A nanobody against a PF04359 family protein from Bacteriovoracales

A leucine that ends the chain is the most distinctive residue of the site on this target, a PF04359 family protein from Bacteriovoracales. It closes a short terminal loop, which the starting nanobody meets with CDR1 and CDR2 while CDR3 lies against nearby strands. Every structure and binding outcome described here is computed rather than measured.

Target sequence: MASTEKLKELLDNEYDWPSYYLFKFVVHSDHVDTFKVIVEHDNFMERPSKNGKYVSLTFKKLMNSSEEVLLIYEKVSTVPGIISL

Starting nanobody: EVQLVESGGGLVQAGGSLGLSCSASGLSLRFLDRGWYRQAPGKQREFVARIDIKGFTDYADTVKGRFTISRDNAKNTVYLQMNSLKPEDTAVYYCSSIDEDFDEYWGQGTLVTVSS

Predicted structure:
């Protein structure tokens, strides 16, 4: 995907790896457990929406390269309706 | 208050192309997710495409490779470029959006007719 190469360039211009990267996502509440398994992380700031339909999940994770960041986005793309912030 | 307004619908021959746009009127909101759905007569509304605020996209299998979604945040507008149109693409196309408070917004729809 051509936009993947552009994102990689932006990440490499902004970060000196290894670095902590702040991930923020919104998922349907039904998919929170699946999301947590995919990202292999266990410390999340979670904020449910008022009606409970969505959950915002925020975490920092040590990344060794822009490629590792892109892999996280690719893995979580399998979660239906996921929103990347 | 906030209304989504679709435009660009019309009649087009099979194999042709058509561009849809959807603008938000009223108070400017920051939309986390924007998308297109469609509904053919007598059928359920179905997902077509979506794009989130970070620029990641998702497409229904039936439109992959033919349709492209994009957004212009400065104009608060989302676009759907439809190429290689088929009669099966005939439907009312609805714009949808989700704001920072997770409120959902829907447009009134624009009719796309693809003649054989």

Numbering runs sequentially along each chain, without an antibody scheme. All mutations are in the binder, and each round is compared with the baseline, the best design up to that point.

Round 1. Lys54Arg/Phe56Leu is predicted to reduce binding greatly relative to the starting design. Both original CDR2 residues rest against target Tyr73 and Ser84, and the lysine also hydrogen-bonds to the backbone of target Ser84 and Leu85. The variant cannot be placed reliably, so a loss of aromatic packing is only one possible cause. Neither mutation is kept.

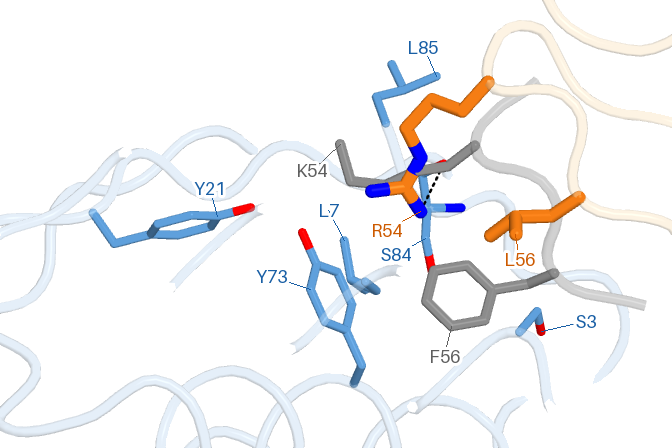
Lys54Arg/Phe56Leu, with old side chains in gray, new ones in orange, and target residues including Tyr73, Ser84 and Leu85 in blue. Throughout, dashed lines are the polar contacts of just the one model drawn; the text follows the consensus of the predictions, so the two can differ.

Round 2. For the modelled complex, Phe56Tyr/Ile98Val/Phe102Leu is a strongly affinity-reducing change. In the baseline CDR3, Ile98 meets target Tyr54, and Phe102 covers target Val26, Ser49 and Tyr54. Both side chains shrink while the CDR2 ring beside target Tyr73 gains a hydroxyl. No dependable pose emerges to separate these effects, and the baseline stands.

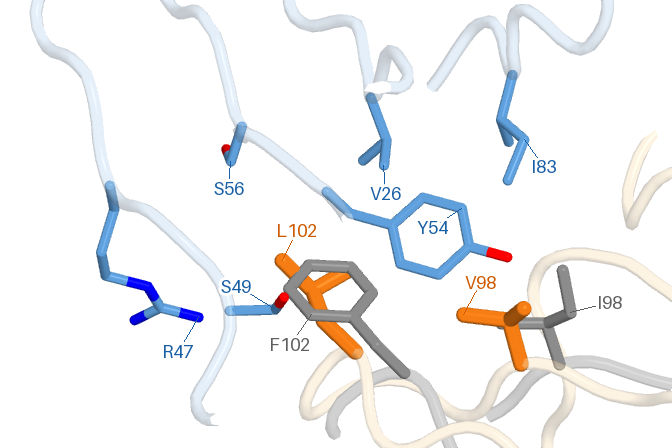
Phe102Leu and Ile98Val near target Val26, Ser49, Tyr54 and Ile83.

Round 3. If Asp52Thr/Ile98Leu is introduced, the predicted verdict is severe impairment. Asp52 in CDR2 lies against target Ile83 and Ser84 and hydrogen-bonds to the latter's backbone. Threonine may lack the reach for that bond, and leucine presents a different shape to target Tyr54. Both ideas remain inferences because the variant's position is uncertain. The pair is dropped.

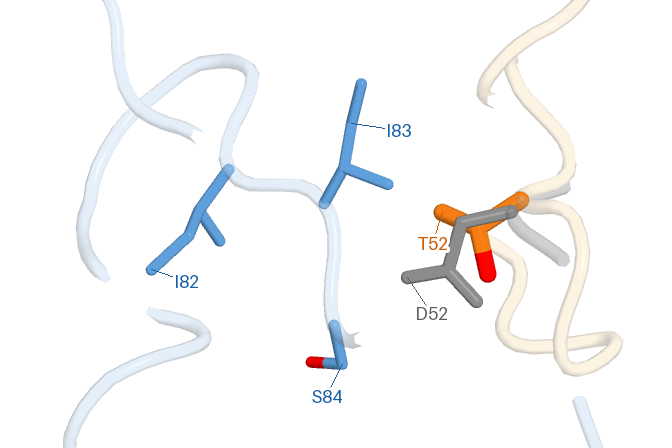
Asp52Thr beside target Ile82, Ile83 and Ser84.

Round 4. What Leu32Ile/Lys54Leu/Glu100Asp does to predicted binding is reduce it sharply. Leu32 in CDR1 touches target Ile83 and Leu85, binder Lys54 bonds to the target's terminal backbone, and Glu100 in CDR3 has no lasting partner. Without a trustworthy model of the new complex, the loss cannot be assigned to any one mutation. The starting design remains the baseline.

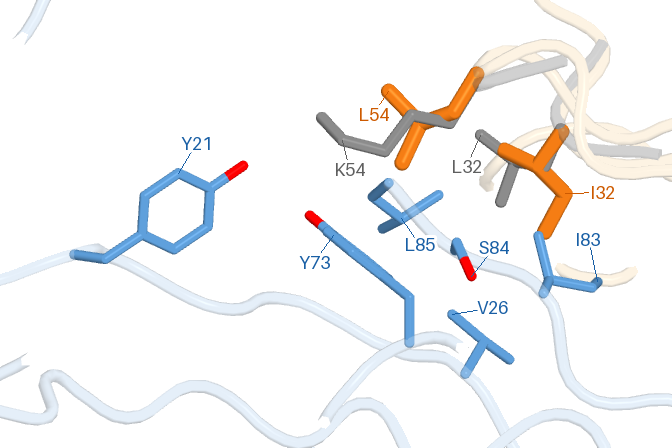
Lys54Leu and Leu32Ile laid onto the earlier design's pose, with target Tyr73, Ile83, Ser84 and Leu85.

Round 5. Arg50Leu/Ile53His is computed to be a strongly affinity-reducing change. Arg50 in CDR2 reaches target Gly81 and hydrogen-bonds to the backbone of target Ile82, which a leucine side chain cannot do. Histidine also puts a polar ring where binder Ile53 meets target Leu85. Either could contribute, but the variant has no well-defined placement and is set aside.

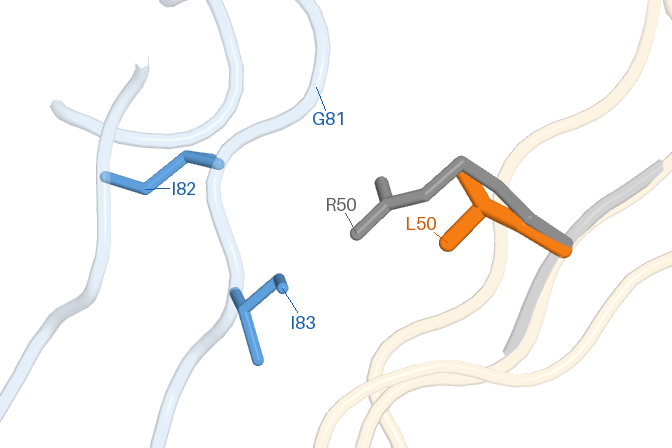
Arg50Leu laid onto the earlier design's pose, with target Gly81, Ile82 and Ile83.

Round 6. With Leu32Ile/Ile53Ala, the predicted verdict is improvement. Binder Ile32 retains the contacts with target Ile83 and Leu85, and the much smaller Ala53 still touches that leucine, although binder Lys54 loses contact with target Tyr73. Altered branching and less bulk may accommodate the target's terminus more comfortably, but the contacts alone do not explain the gain. Both mutations enter the baseline.

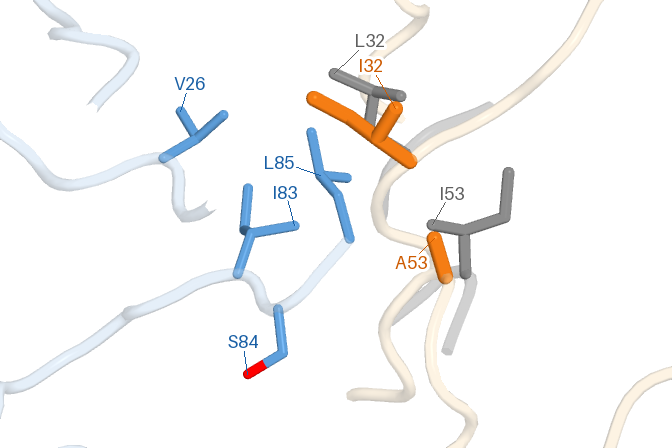
Leu32Ile/Ile53Ala with target Val26, Ile83, Ser84 and Leu85.

Round 7. Relative to the new baseline, Thr57Tyr/Ile98Met/Glu104Trp is expected to reduce binding. The tyrosine keeps a hydrogen bond to the backbone of target Met1 and adds packing there, and the methionine extends to target Ile83. The tryptophan in CDR3 still hydrogen-bonds to target Tyr54 but gives up the glutamate's packing against it and its salt bridge with target Lys53. Binder Arg50 also leaves target Gly81. These losses plausibly outweigh the additions, and nothing is carried forward.

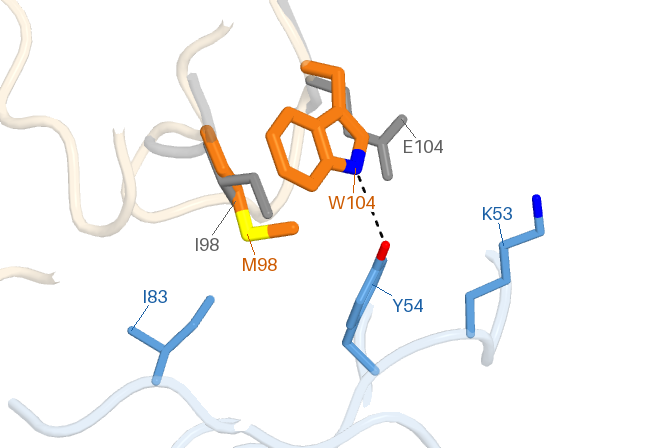
Glu104Trp and Ile98Met with target Lys53, Tyr54 and Ile83.

Round 8. In the modelled complex, Thr57Ser/Glu100Asp is an essentially affinity-neutral change. Serine loses the threonine's hydrogen bond to the backbone of target Met1, while neither acid at binder position 100 holds a steady contact. The bond to the target's first residue therefore seems to be worth little. The baseline is unchanged.

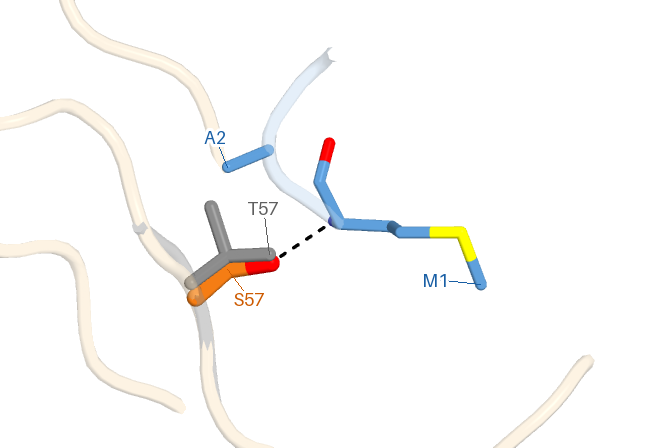
Thr57Ser near target Met1 and Ala2.

Round 9. If Asp33Leu/Asp52Thr is introduced, binding is predicted to suffer severely. Both aspartates, one in CDR1 and one in CDR2, lie against target Ile83. The variant yields no reliable pose and is discarded. Threonine at binder position 52 again accompanies a large loss, which suggests that the aspartate's bond to target Ser84 matters, although the mutation is never made alone.

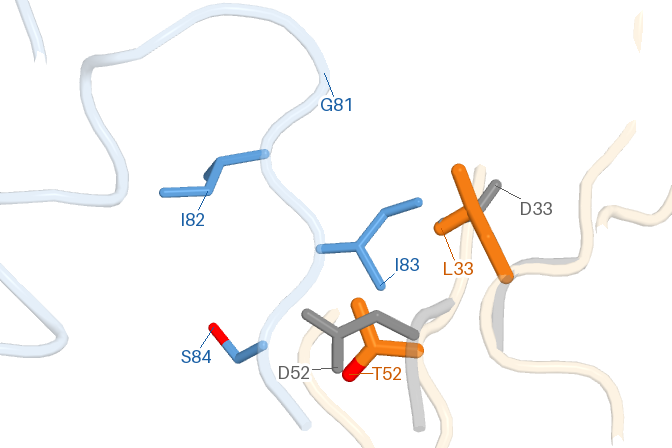
Asp33Leu/Asp52Thr laid onto the earlier design's pose, with target Gly81, Ile82, Ile83 and Ser84.

Round 10. The computed effect of Ile32Met/Asp33Ile is to reduce binding greatly. These adjacent CDR1 positions share target Ile83, and the first also meets target Leu85. A longer methionine beside a bulky, branched isoleucine may crowd the terminal loop, though the new arrangement is too uncertain to show it. Neither mutation is retained.

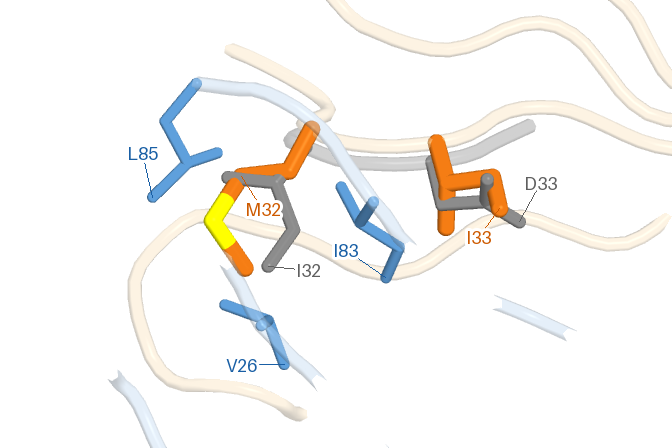
Ile32Met/Asp33Ile with target Val26, Ile83 and Leu85.

Round 11. Asp33Gly/Gly55Tyr is predicted to be an affinity-reducing change. Glycine leaves only a glancing contact with target Ile83, and the tyrosine in CDR2, like the glycine it replaces, merely brushes target Ala2. Binder Asp52 gains a hydrogen bond to target Ser84 and binder Ile98 reaches target Ile83, but binder Arg50 loses its bond to target Ile82. Thinner packing or a more flexible CDR1 could explain the decline. The baseline holds.

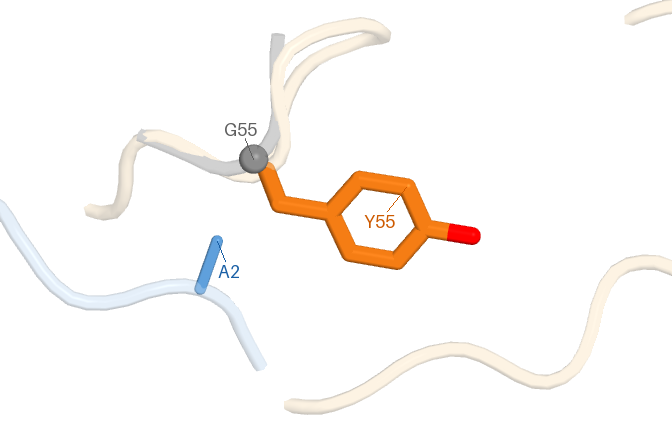
Gly55Tyr near target Ala2.

Round 12. For Arg50Glu/Phe102Tyr, the computed verdict is severe impairment. Glutamate reverses the charge beside target Gly81 and Ile82 and cannot donate a hydrogen bond as arginine does. Tyrosine adds a hydroxyl to the ring lying on target Val26, Ser49 and Tyr54, where it may find neither room nor a partner. No credible pose distinguishes these possibilities, and both mutations are dropped.

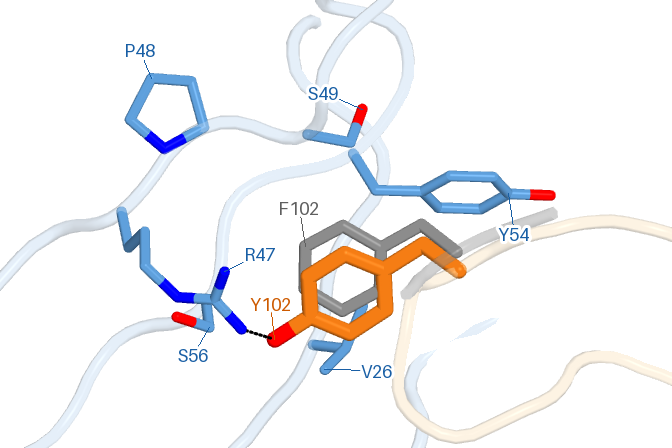
Phe102Tyr among target Val26, Arg47, Ser49 and Tyr54.

Round 13. What Arg50Gln/Ala53Leu does to modelled binding is weaken it greatly. Glutamine only grazes target Gly81 and Ile82, losing the arginine's packing and hydrogen bond, while leucine touches target Leu85 as alanine does. The contacts point toward the shorter reach at binder position 50, although renewed bulk at position 53 may add to the cost. The pair is not kept.

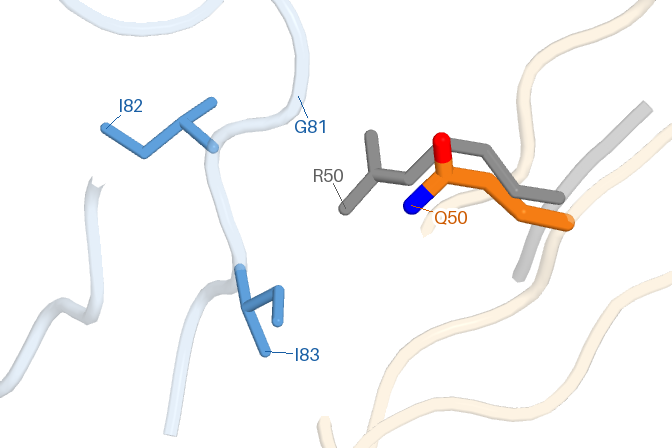
Arg50Gln beside target Gly81, Ile82 and Ile83.

Round 14. For the computed complex, Gly55Glu/Glu100Leu/Glu104Asp is an affinity-reducing change. Binder Glu55 scarcely reaches target Ser3, and binder Leu100 finds no stable partner. The aspartate preserves the salt bridge with target Lys53 but, being one methylene shorter, loses both the hydrogen bond and the packing with target Tyr54. Charge alone thus appears insufficient at binder position 104. The baseline stays.

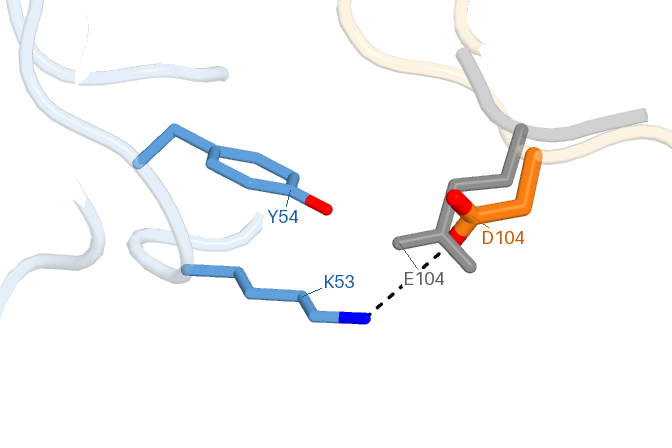
Glu104Asp with target Lys53 and Tyr54.

Round 15. If Asp33Ala/Lys54Leu/Phe102Leu is introduced, the predicted verdict is improvement. Alanine keeps the contact with target Ile83 without placing a charge against it. Binder Leu54 gives up the lysine's hydrogen bonds but packs against target Tyr73 as well as Ser84 and Leu85. Binder Leu102 holds target Val26 and Ser49 while releasing Tyr54. Elsewhere, binder Ile32 gains target Val26, binder Glu104 packs against target Lys53, and binder Arg50 loses its bond to target Ile82. Removing charges from a largely nonpolar patch may account for the gain. All three mutations join the baseline, although both leucines appeared in earlier losing combinations.

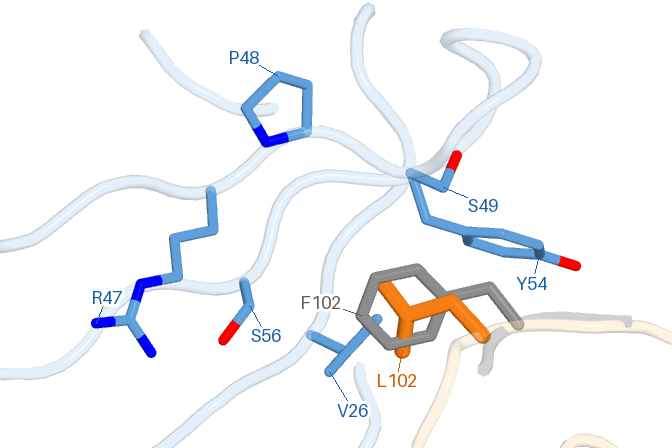
Phe102Leu among target Val26, Arg47, Ser49 and Tyr54.

Round 16. Against this baseline, Ile32Leu/Phe56Val/Asp58Leu is expected to reduce binding sharply. Binder Ile32 meets target Val26, Ile83 and Leu85, binder Phe56 spans target Leu7, Tyr73 and Ser84, and Asp58 in CDR2 has no regular contact. Valine is probably too small to replace the ring, but with the complex unresolved, the other mutations cannot be cleared. None is adopted.

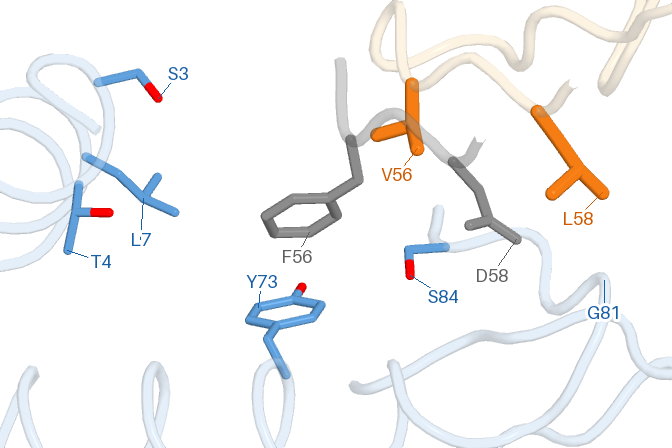
Phe56Val and Asp58Leu with target Leu7, Tyr73, Gly81 and Ser84.

Round 17. Asp52Asn/Asp58Ser/Leu102Tyr is modelled as a strongly affinity-reducing change. Asparagine preserves size but alters the charge and hydrogen bonding beside target Ser84, serine replaces a residue with no steady contact, and tyrosine brings a large, polar-tipped ring toward target Val26 and Ser49. The result echoes earlier losses involving binder positions 52 and 102, though no convincing pose confirms either cause. The baseline is retained.

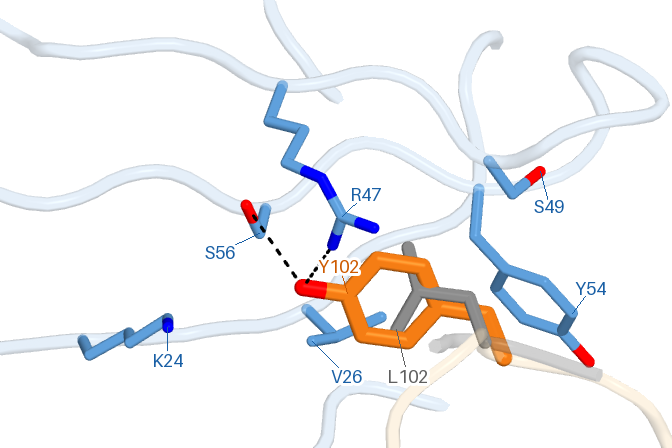
Leu102Tyr among target Lys24, Val26, Ser49 and Tyr54.

Round 18. With Phe31Leu/Gly55Tyr, the computed verdict is improvement. Position 31 in CDR1 makes no steady contact before or after, and the new tyrosine only skims target Met1 and Ala2. Elsewhere, binder Glu100 gains a backbone hydrogen bond to target Arg47 and binder Leu102 reaches target Tyr54, while packing is lost between binder Ile32 and target Val26 and between binder Glu104 and target Lys53. The mutated residues' own contacts do not explain the gain, which may come from loops settling differently. Both mutations are kept.

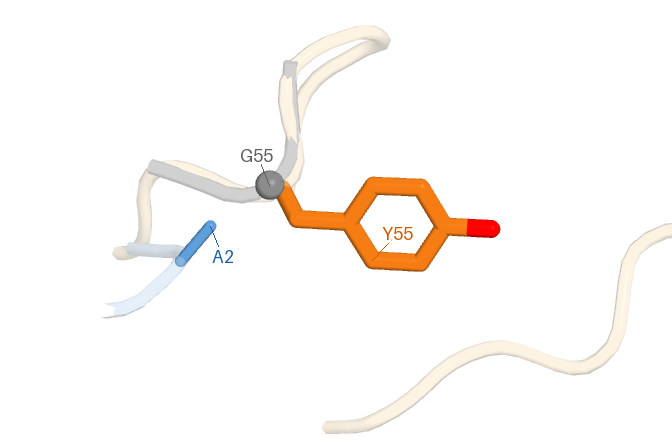
Gly55Tyr beside target Ala2.

The best design is that of round 18, which carries Phe31Leu/Leu32Ile/Asp33Ala/Ile53Ala/Lys54Leu/Gly55Tyr/Phe102Leu. It is predicted to bind far better than the starting nanobody, and its interface is modelled with confidence.

Final nanobody: EVQLVESGGGLVQAGGSLGLSCSASGLSLRLIARGWYRQAPGKQREFVARIDALYFTDYADTVKGRFTISRDNAKNTVYLQMNSLKPEDTAVYYCSSIDEDLDEYWGQGTLVTVSS

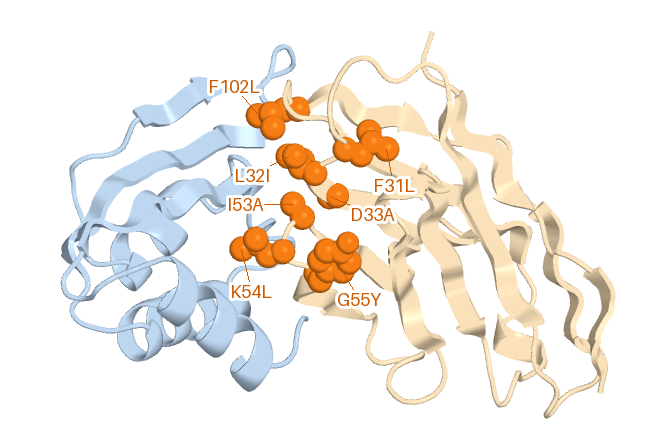
The whole final complex, with the target in pale blue, the binder in pale orange, and side chains that differ from the start as orange spheres.

The predictions favor a binder that surrounds the target's terminal Ile83, Ser84 and Leu85 with compact nonpolar side chains: isoleucine at position 32, alanine at 33 and 53, and leucine at 54. Alongside these, they favor keeping binder Arg50 for its reach to target Gly81, binder Asp52 for its bond to the backbone of target Ser84, and binder Phe56 for its packing against target Leu7 and Tyr73. In CDR3, the preferred residues are Ile98 against target Tyr54, Leu102 across target Val26, Ser49 and Tyr54, and Glu104, an acid long enough to engage both target Lys53 and Tyr54.

The predictions disfavor combinations that replace binder Arg50, Asp52, Phe56, Ile98 or Glu104, put a bulky residue or glycine at 33, histidine or leucine at 53, or tyrosine at 102. Because every round changes several residues together, these preferences are inferred from combinations, and the same mutation can fare differently in different company.